# Designing a minibinder against Bartonella IalB

The target is IalB, an invasion protein from Bartonella.

Target sequence: MNKYCSKIIAIGSCVIFASSMASAQMLKNDSSDISSTNEAVNNEISVKKYNDWNVRCVTMNPQNKDNQVPQCEILRIAQMQEADIAVTILTISLTMVPDENGKQQVAMTNIGPLNIYLPEQLEYQIDGKTVLKTPFNTCNQAGCWSQQLLDKETLNALRKGKIAQAKFRMINGQPATVEFTLKGISAALDELGKNAK

Starting binder sequence: QLSKKQRILALYLMFKTMFFQFLFAFEKGEDDDGDDFFADFLDELFEEFEDIADDDDNFDDIREEMRQLREDFEEEYRELQR

Predicted complex (target, then binder):
């Protein structure tokens, strides 16, 4: 428990970075070896960038039958500088989720820091207009989580909007506003949906 | 009061989000002491999913997807530790 608590706190502060490729190169091996042995683990990873919106995909178990469905997410992190250290204050993840009939839907996950003033909730404004106001569902050692399915109205606002603001309040009363451009998100959403069945 | 479906979707989304965070951190060589934490966290989420979903066939698609991601994660984790 204690070592996991420390890791979660550190993860909530520093987890989401997109820099090094060293592990990816080790995993891919020479392509001739992978293709010829058919024994290789086939975590093929791809990243496709649409401005600041990254679509990251992994191909599950390609050795198996016909079940080679890529698992993809759109990722955006927001960091602020605090004493020359980049601190993550919001992680935004968009993924596909099947409903009971197997129809794919877009889900949005937000991970905020601990010590959020929960009654004020998480608010998204696009071009100054509120499009989503939703609670933080739970807080654990990875942070405070807000998870929701996005309806078509909200998705359309994301695709057509220019500037989004995610707003929440810290327990000390300070407001937190994370602002980011939506340029590229429509193409990222198209890519996300293309890889879902 | 959360429905069974809402609880399962929340666990599924947490599972996928943590899976991606770990996989890409691990690929970047940031795989120091965090590997055991992520593996345990994913296992705990999957166990809670199974407790809630039980044998309900309505969640078979989600169950299979989480199982595949979990297996792929274990294979990836094992190879990098070698």

All structures and binding outcomes here are computed predictions, not measurements.

## Round 1: F20L/F24Y

Under F20L/F24Y, predicted binding is essentially unaffected, so the starting design remains the template, the best design so far. Both positions lie in binder helix 1. Phe20 covers the target's strand residues Arg56, Val58, Gln71, Cys72 and Glu73, whereas leucine keeps only Gln71 and Glu73. Tyr24 retains Phe24's contact with target Arg56 but loses Ile45. The binder shifts and seems to tolerate the reduced packing.

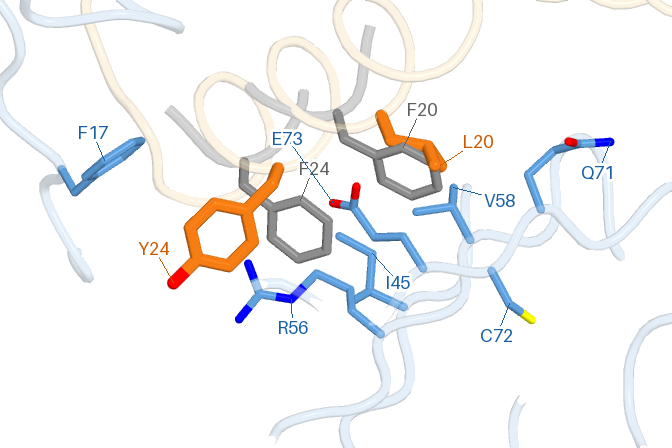
F20L/F24Y near target Ile45, Arg56, Val58, Gln71 and Glu73, with old side chains gray, new ones orange and target residues blue. The close-ups each come from a single predicted structure, whose polar contacts are dashed; the text counts only contacts that most of the models share.

## Round 2: F24A/K28A

The takeaway for F24A/K28A is that modelled binding holds steady, and the template stays. Ala24 only grazes target Arg56 and Leu75, while Ala28, also in helix 1, meets target Ala22 where lysine had no stable partner. Binder Lys16 gains a hydrogen bond to target Thr95, and binder Asp72 leaves Met60. Gains and losses may cancel.

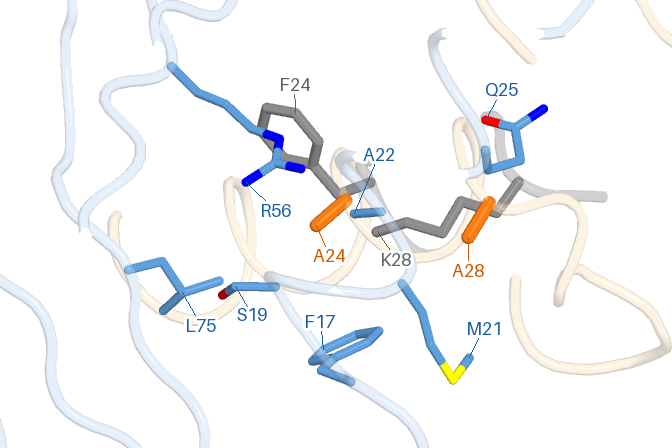
F24A/K28A with target Ala22, Arg56 and Leu75.

## Round 3: F24T

Computationally, the binder carrying F24T binds comparably to the template, which we keep. Threonine trades the ring's packing on target Ile45 and Arg56 for a hydrogen bond to Arg56, and binder Leu23 slips off target Val58. At this stage, position 24 apparently does not need an aromatic ring.

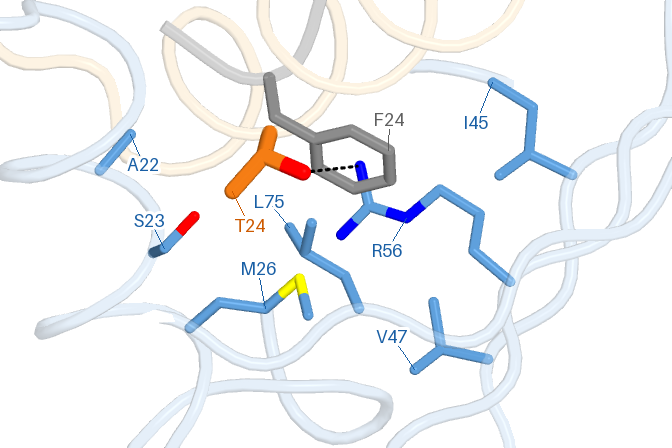
F24T with target Ile45, Val47 and Arg56.

## Round 4: M14N/F20H

For M14N/F20H, we'd expect binding far weaker than the template's, and the pair is dropped. In the template, binder Met14 rests on target Trp145 and Phe20 on the strands around Gln71. The variant cannot be placed reliably, so there are no new contacts to read. Making both hydrophobic side chains polar plausibly undermines helix 1's hold, but we cannot divide the blame.

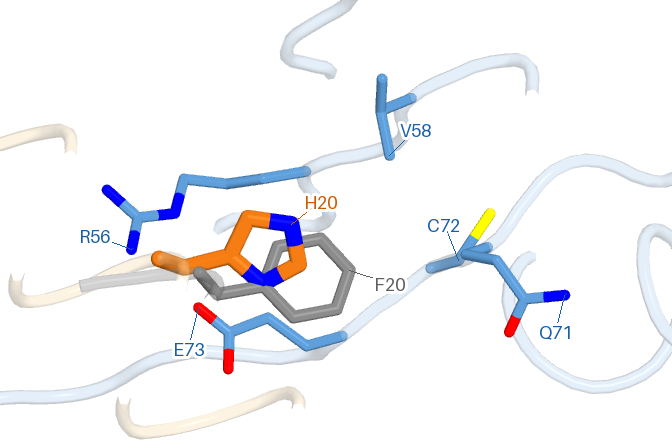
F20H, with the variant laid onto the earlier design's pose, beside target Arg56, Val58, Gln71 and Glu73.

## Round 5: A10N

Incorporating A10N is predicted to boost affinity, and this variant becomes the template. Position 10, in helix 1, makes a backbone hydrogen bond to target Gln147 both before and after. The binder shifts, and its Lys5 loses contact with target Glu100. An amide is a reasonable neighbour for glutamine, but the contacts don't explain the gain.

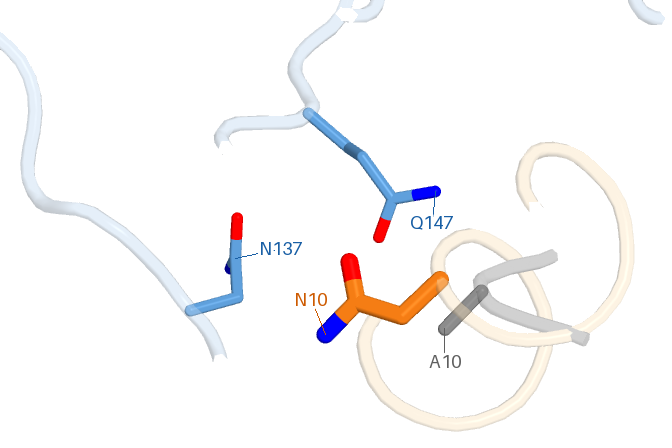
A10N with target Asn137 and Gln147.

## Round 6: Q21D

With Q21D, the computed interaction is about as favourable as before, so the change is left out. Gln21 in helix 1 only brushes target Arg56, Thr91 and Ile111. Aspartate forms a salt bridge with Arg56, and binder Asn10 picks up a hydrogen bond to target Asn137. The cost of stripping water from the charges may cancel the benefit of pairing them.

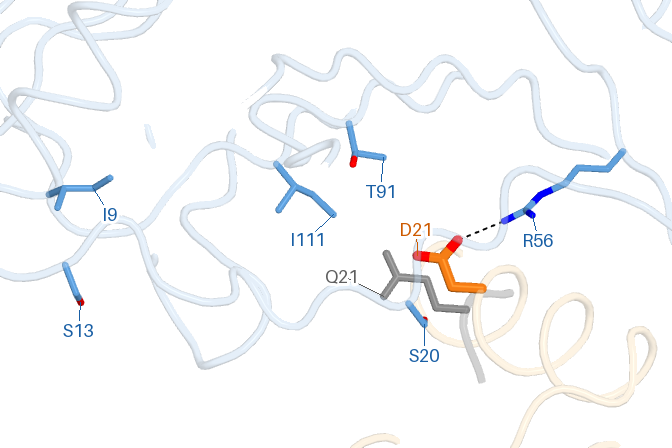
Q21D with target Arg56, Thr91 and Ile111.

## Round 7: K28A

For K28A alone, the upshot is that predicted binding holds level, and the template stands. Binder Lys28 skims target Met21, and alanine finds no lasting partner. Binder Glu76 gains a hydrogen bond to target Asn43, while Phe20 and Leu23 lose their contacts with target Val58 and Ile45, respectively. Position 28 looks peripheral.

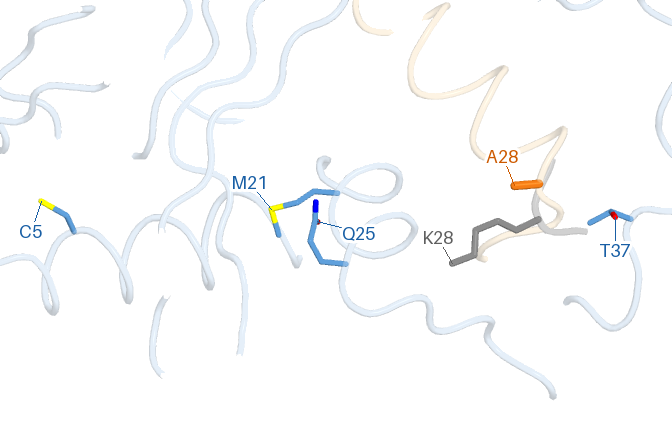
K28A with target Met21 and Gln25.

## Round 8: D72F

In the model, the binder carrying D72F binds better than the template and replaces it. Asp72 in helix 3 touches only target Met60, whereas phenylalanine spreads across Glu44, Ile45, Val58 and Met60. Replacing a carboxylate with a larger side chain that can cover this mostly hydrophobic patch probably helps. The gain comes even though binder Phe20 and Leu23 leave Val58 and binder Glu76 moves near the like-charged target Glu44.

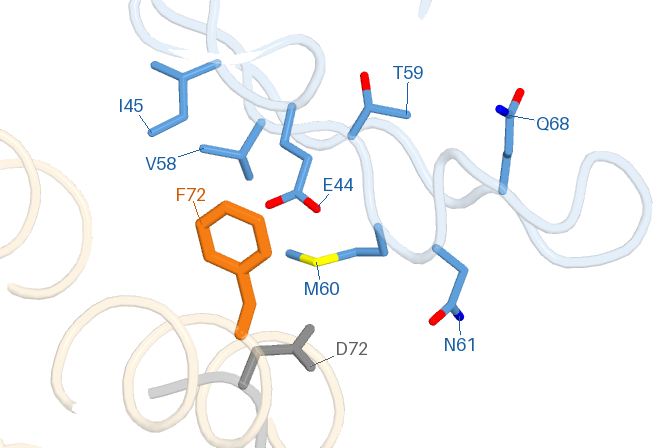
D72F with target Glu44, Ile45, Val58 and Met60.

## Round 9: D61P/L69M

For D61P/L69M, we'd expect stronger binding than the template's, and both helix 3 changes are carried forward. Asp61 contacts target Pro98, and proline extends this to Glu100 and Gly102, removing a negative charge from an acidic stretch. Met69 keeps leucine's partners, target Met60 and Gln71.

As the binder resettles, its Tyr12 hydrogen-bonds to the target's Met96 backbone, Phe19 meets Met60 and Phe22 meets Ile11. Binder Lys5 loses a salt bridge to target Glu100, and Phe72 leaves Glu44 and Ile45. Neither change can be credited separately.

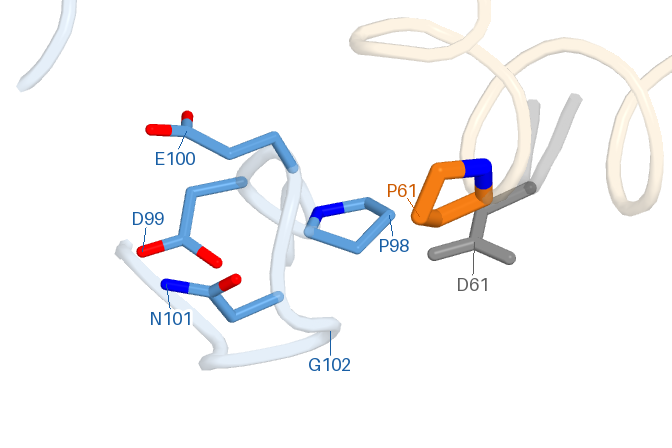
D61P with target Pro98, Asp99, Glu100 and Gly102.

## Round 10: F24Y

Introducing F24Y is predicted to reduce affinity, so we keep phenylalanine. Binder Phe24 now lies against target Ile45, Val47 and Arg56. Tyrosine keeps Arg56 but exchanges the others for Ile11 and Ile34, while binder Phe22 loses target Ile11 and Tyr12 loses Pro98. The hydroxyl may fit poorly by Ile45 and Val47. Tyrosine was tolerated alongside F20L in round 1, so the penalty seems to depend on context.

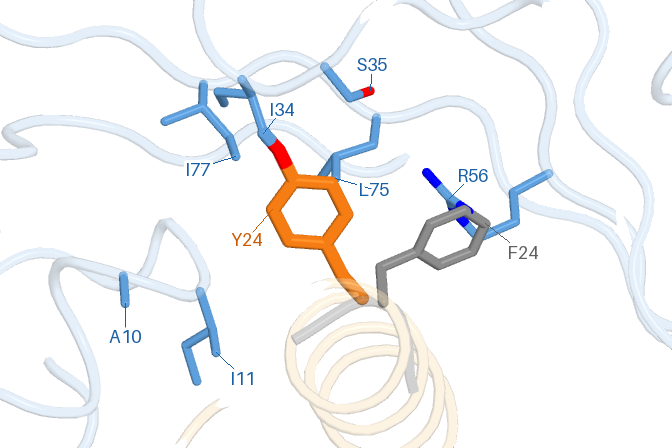
F24Y with target Ile11, Ile34 and Arg56.

## Round 11: M14G/F24I

Under M14G/F24I, the modelled interaction is disfavoured, and neither change is kept. Gly14 has only glancing contact with target Trp145 and Gln147, where methionine packed on the indole, and Ile24 retains only target Arg56. A new salt bridge from binder Glu27 to Arg56 does not rescue the variant. Lost packing at either site could be responsible, as could glycine's tendency to loosen helices.

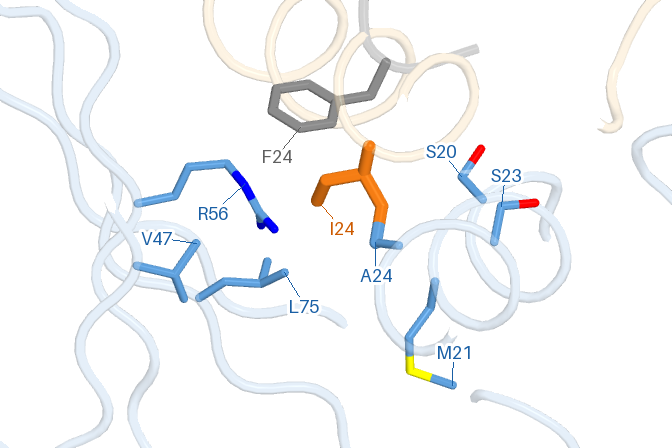
F24I with target Val47, Arg56 and Leu75.

## Round 12: A25H

The bottom line for A25H is that computed binding stays much the same, as does the template. Neither alanine nor histidine at this helix 1 position engages the target consistently. In the shifted complex, binder Gln68 reaches target Met60 and Phe72 reaches Glu44, while Phe22 leaves Ile11, with no apparent net effect.

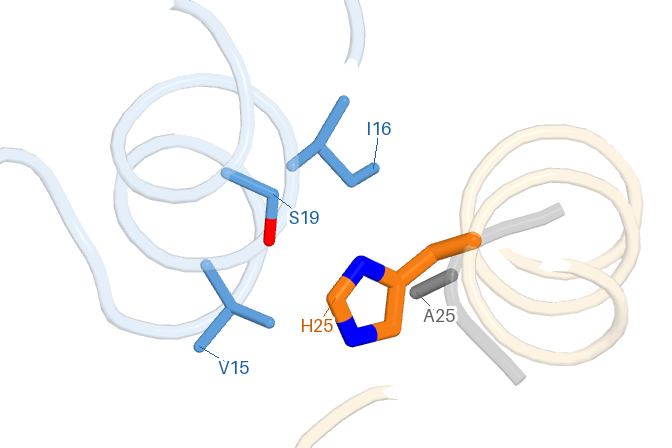
A25H with target Val15, Ile16 and Ser19.

## Round 13: F20D

Computationally, the binder carrying F20D binds far more weakly than the template, and it is discarded. Binder Phe20 covers target Arg56, Gln71, Cys72 and Glu73. Aspartate keeps only Glu73, placing one negative charge beside another. Helix 1 moves, breaking the hydrogen bonds from binder Tyr12 to the target's Met96 backbone and from Lys16 to Gln71. New packing by binder Thr17 and Gln21 does not compensate.

Lost hydrophobic cover and charge repulsion probably both contribute. That fits the earlier rounds, where leucine was tolerated and the histidine variant did badly, though each came with a second change.

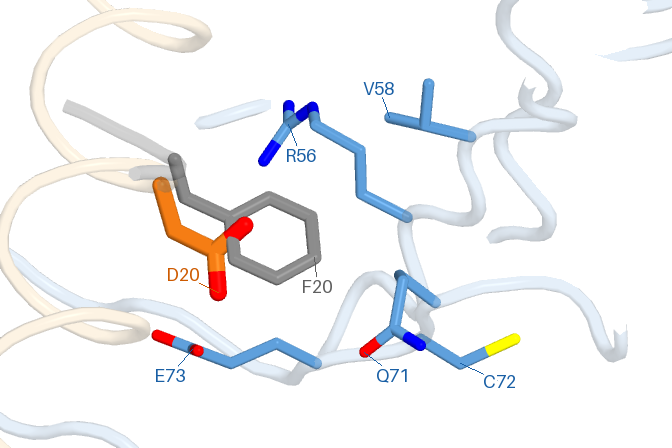
F20D with target Arg56, Gln71, Cys72 and Glu73.

## Round 14: A25V

For A25V, we'd expect binding on par with the template's, so alanine stays. Valine reaches target Ala22, where binder Ala25 had no regular contact. This small addition seems too marginal to matter.

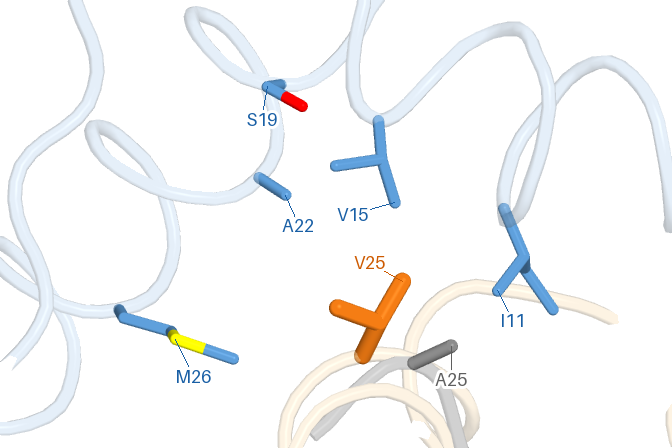
A25V with target Val15, Ser19 and Ala22.

## Round 15: F72K

Incorporating F72K leaves predicted affinity about where it was, and the template keeps phenylalanine. Lysine preserves the packing on target Val58 and Met60 and adds a salt bridge to Glu44, while binder Glu65 loses its hydrogen bond to target Gln71, among other rearrangements. Lysine's aliphatic stem can apparently stand in for the ring, suggesting that round 8 reflects nonpolar reach or removal of the acid more than aromaticity.

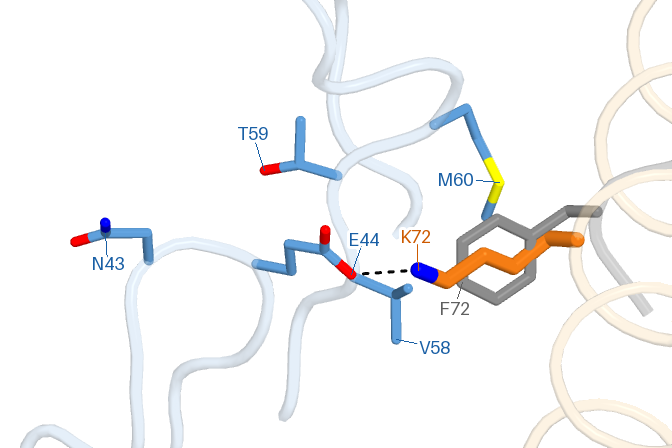
F72K with target Glu44, Val58 and Met60.

## Round 16: Y12D

Under Y12D, the predicted interaction is largely unaffected, and the change is not adopted. Tyr12 in helix 1 hydrogen-bonds to the target's Met96 backbone and lies on Val97 and Pro98, whereas aspartate just grazes Val97. Binder Lys16 also loses target Gln71 and Thr95, though Leu13 moves onto Val97. The contacts don't explain why these losses cost so little.

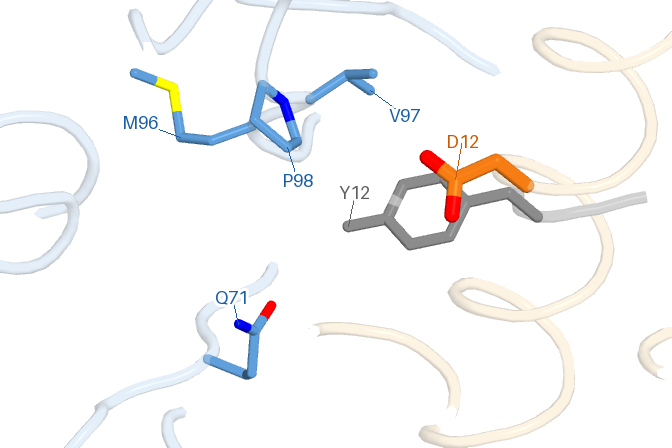
Y12D with target Met96, Val97 and Pro98.

## Round 17: P61R

The takeaway for P61R is that modelled binding holds steady, so proline stays. Binder Pro61 contacts target Pro98, Glu100 and Gly102. Arginine keeps Pro98 and Gly102, adds Asn101 and hydrogen-bonds to the Glu100 backbone. Since such different side chains do equally well, proline's rigid ring appears dispensable.

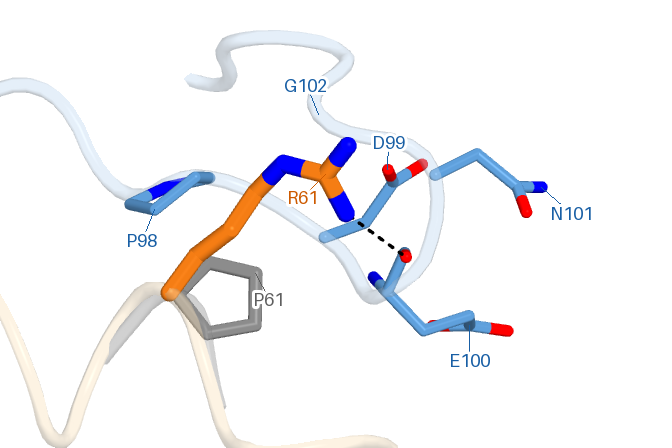
P61R with target Pro98, Glu100, Asn101 and Gly102.

## The final design

The best design is the round 9 template, carrying A10N/D61P/L69M/D72F. Its interface is modelled with confidence, and it is predicted to bind far better than the starting design.

Final binder sequence: QLSKKQRILNLYLMFKTMFFQFLFAFEKGEDDDGDDFFADFLDELFEEFEDIADDDDNFDPIREEMRQMREFFEEEYRELQR

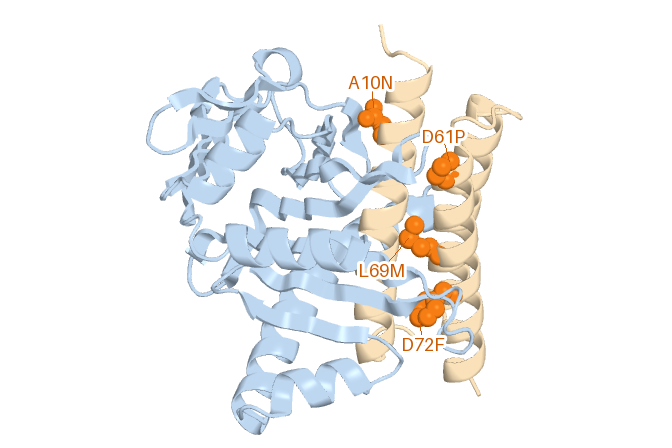
The whole final complex, with the target pale blue, the binder pale orange and side chains that differ from the start as orange spheres.

## What IalB wants from a binder

The predictions favour a largely hydrophobic helix 1 laid across the target's strands. The clearest requirement is binder position 20, over target Arg56, Gln71, Cys72 and Glu73, where phenylalanine works and leucine may suffice. Binder Met14, Thr17 and Met18 gather on target Trp145, and Met14 seems worth keeping, although it was never changed alone. In the final arrangement, phenylalanine is preferred at 24, against target Ile45, Val47 and Arg56. Asparagine is favoured over alanine at 10, where it hydrogen-bonds to target Asn137 in the final model.

On helix 3, the predictions favour a side chain at 72 that can cover target Val58 and Met60, either phenylalanine or lysine. With Met69 against target Met60 and Gln71, position 61 accepts proline or arginine beside the Pro98 to Gly102 stretch. Binder Phe37 also packs on the target helix bearing Tyr4, Ile8 and Ile11, but its importance is untested.

The models argue most strongly against an acid at 20 and against making 14 and 20 polar together. They also disfavour aspartate at 72 and, in the final template, tyrosine at 24 or the M14G/F24I pair. The changes tried at 12, 21, 25 and 28 make little predicted difference, and an added salt bridge is no assurance of a gain.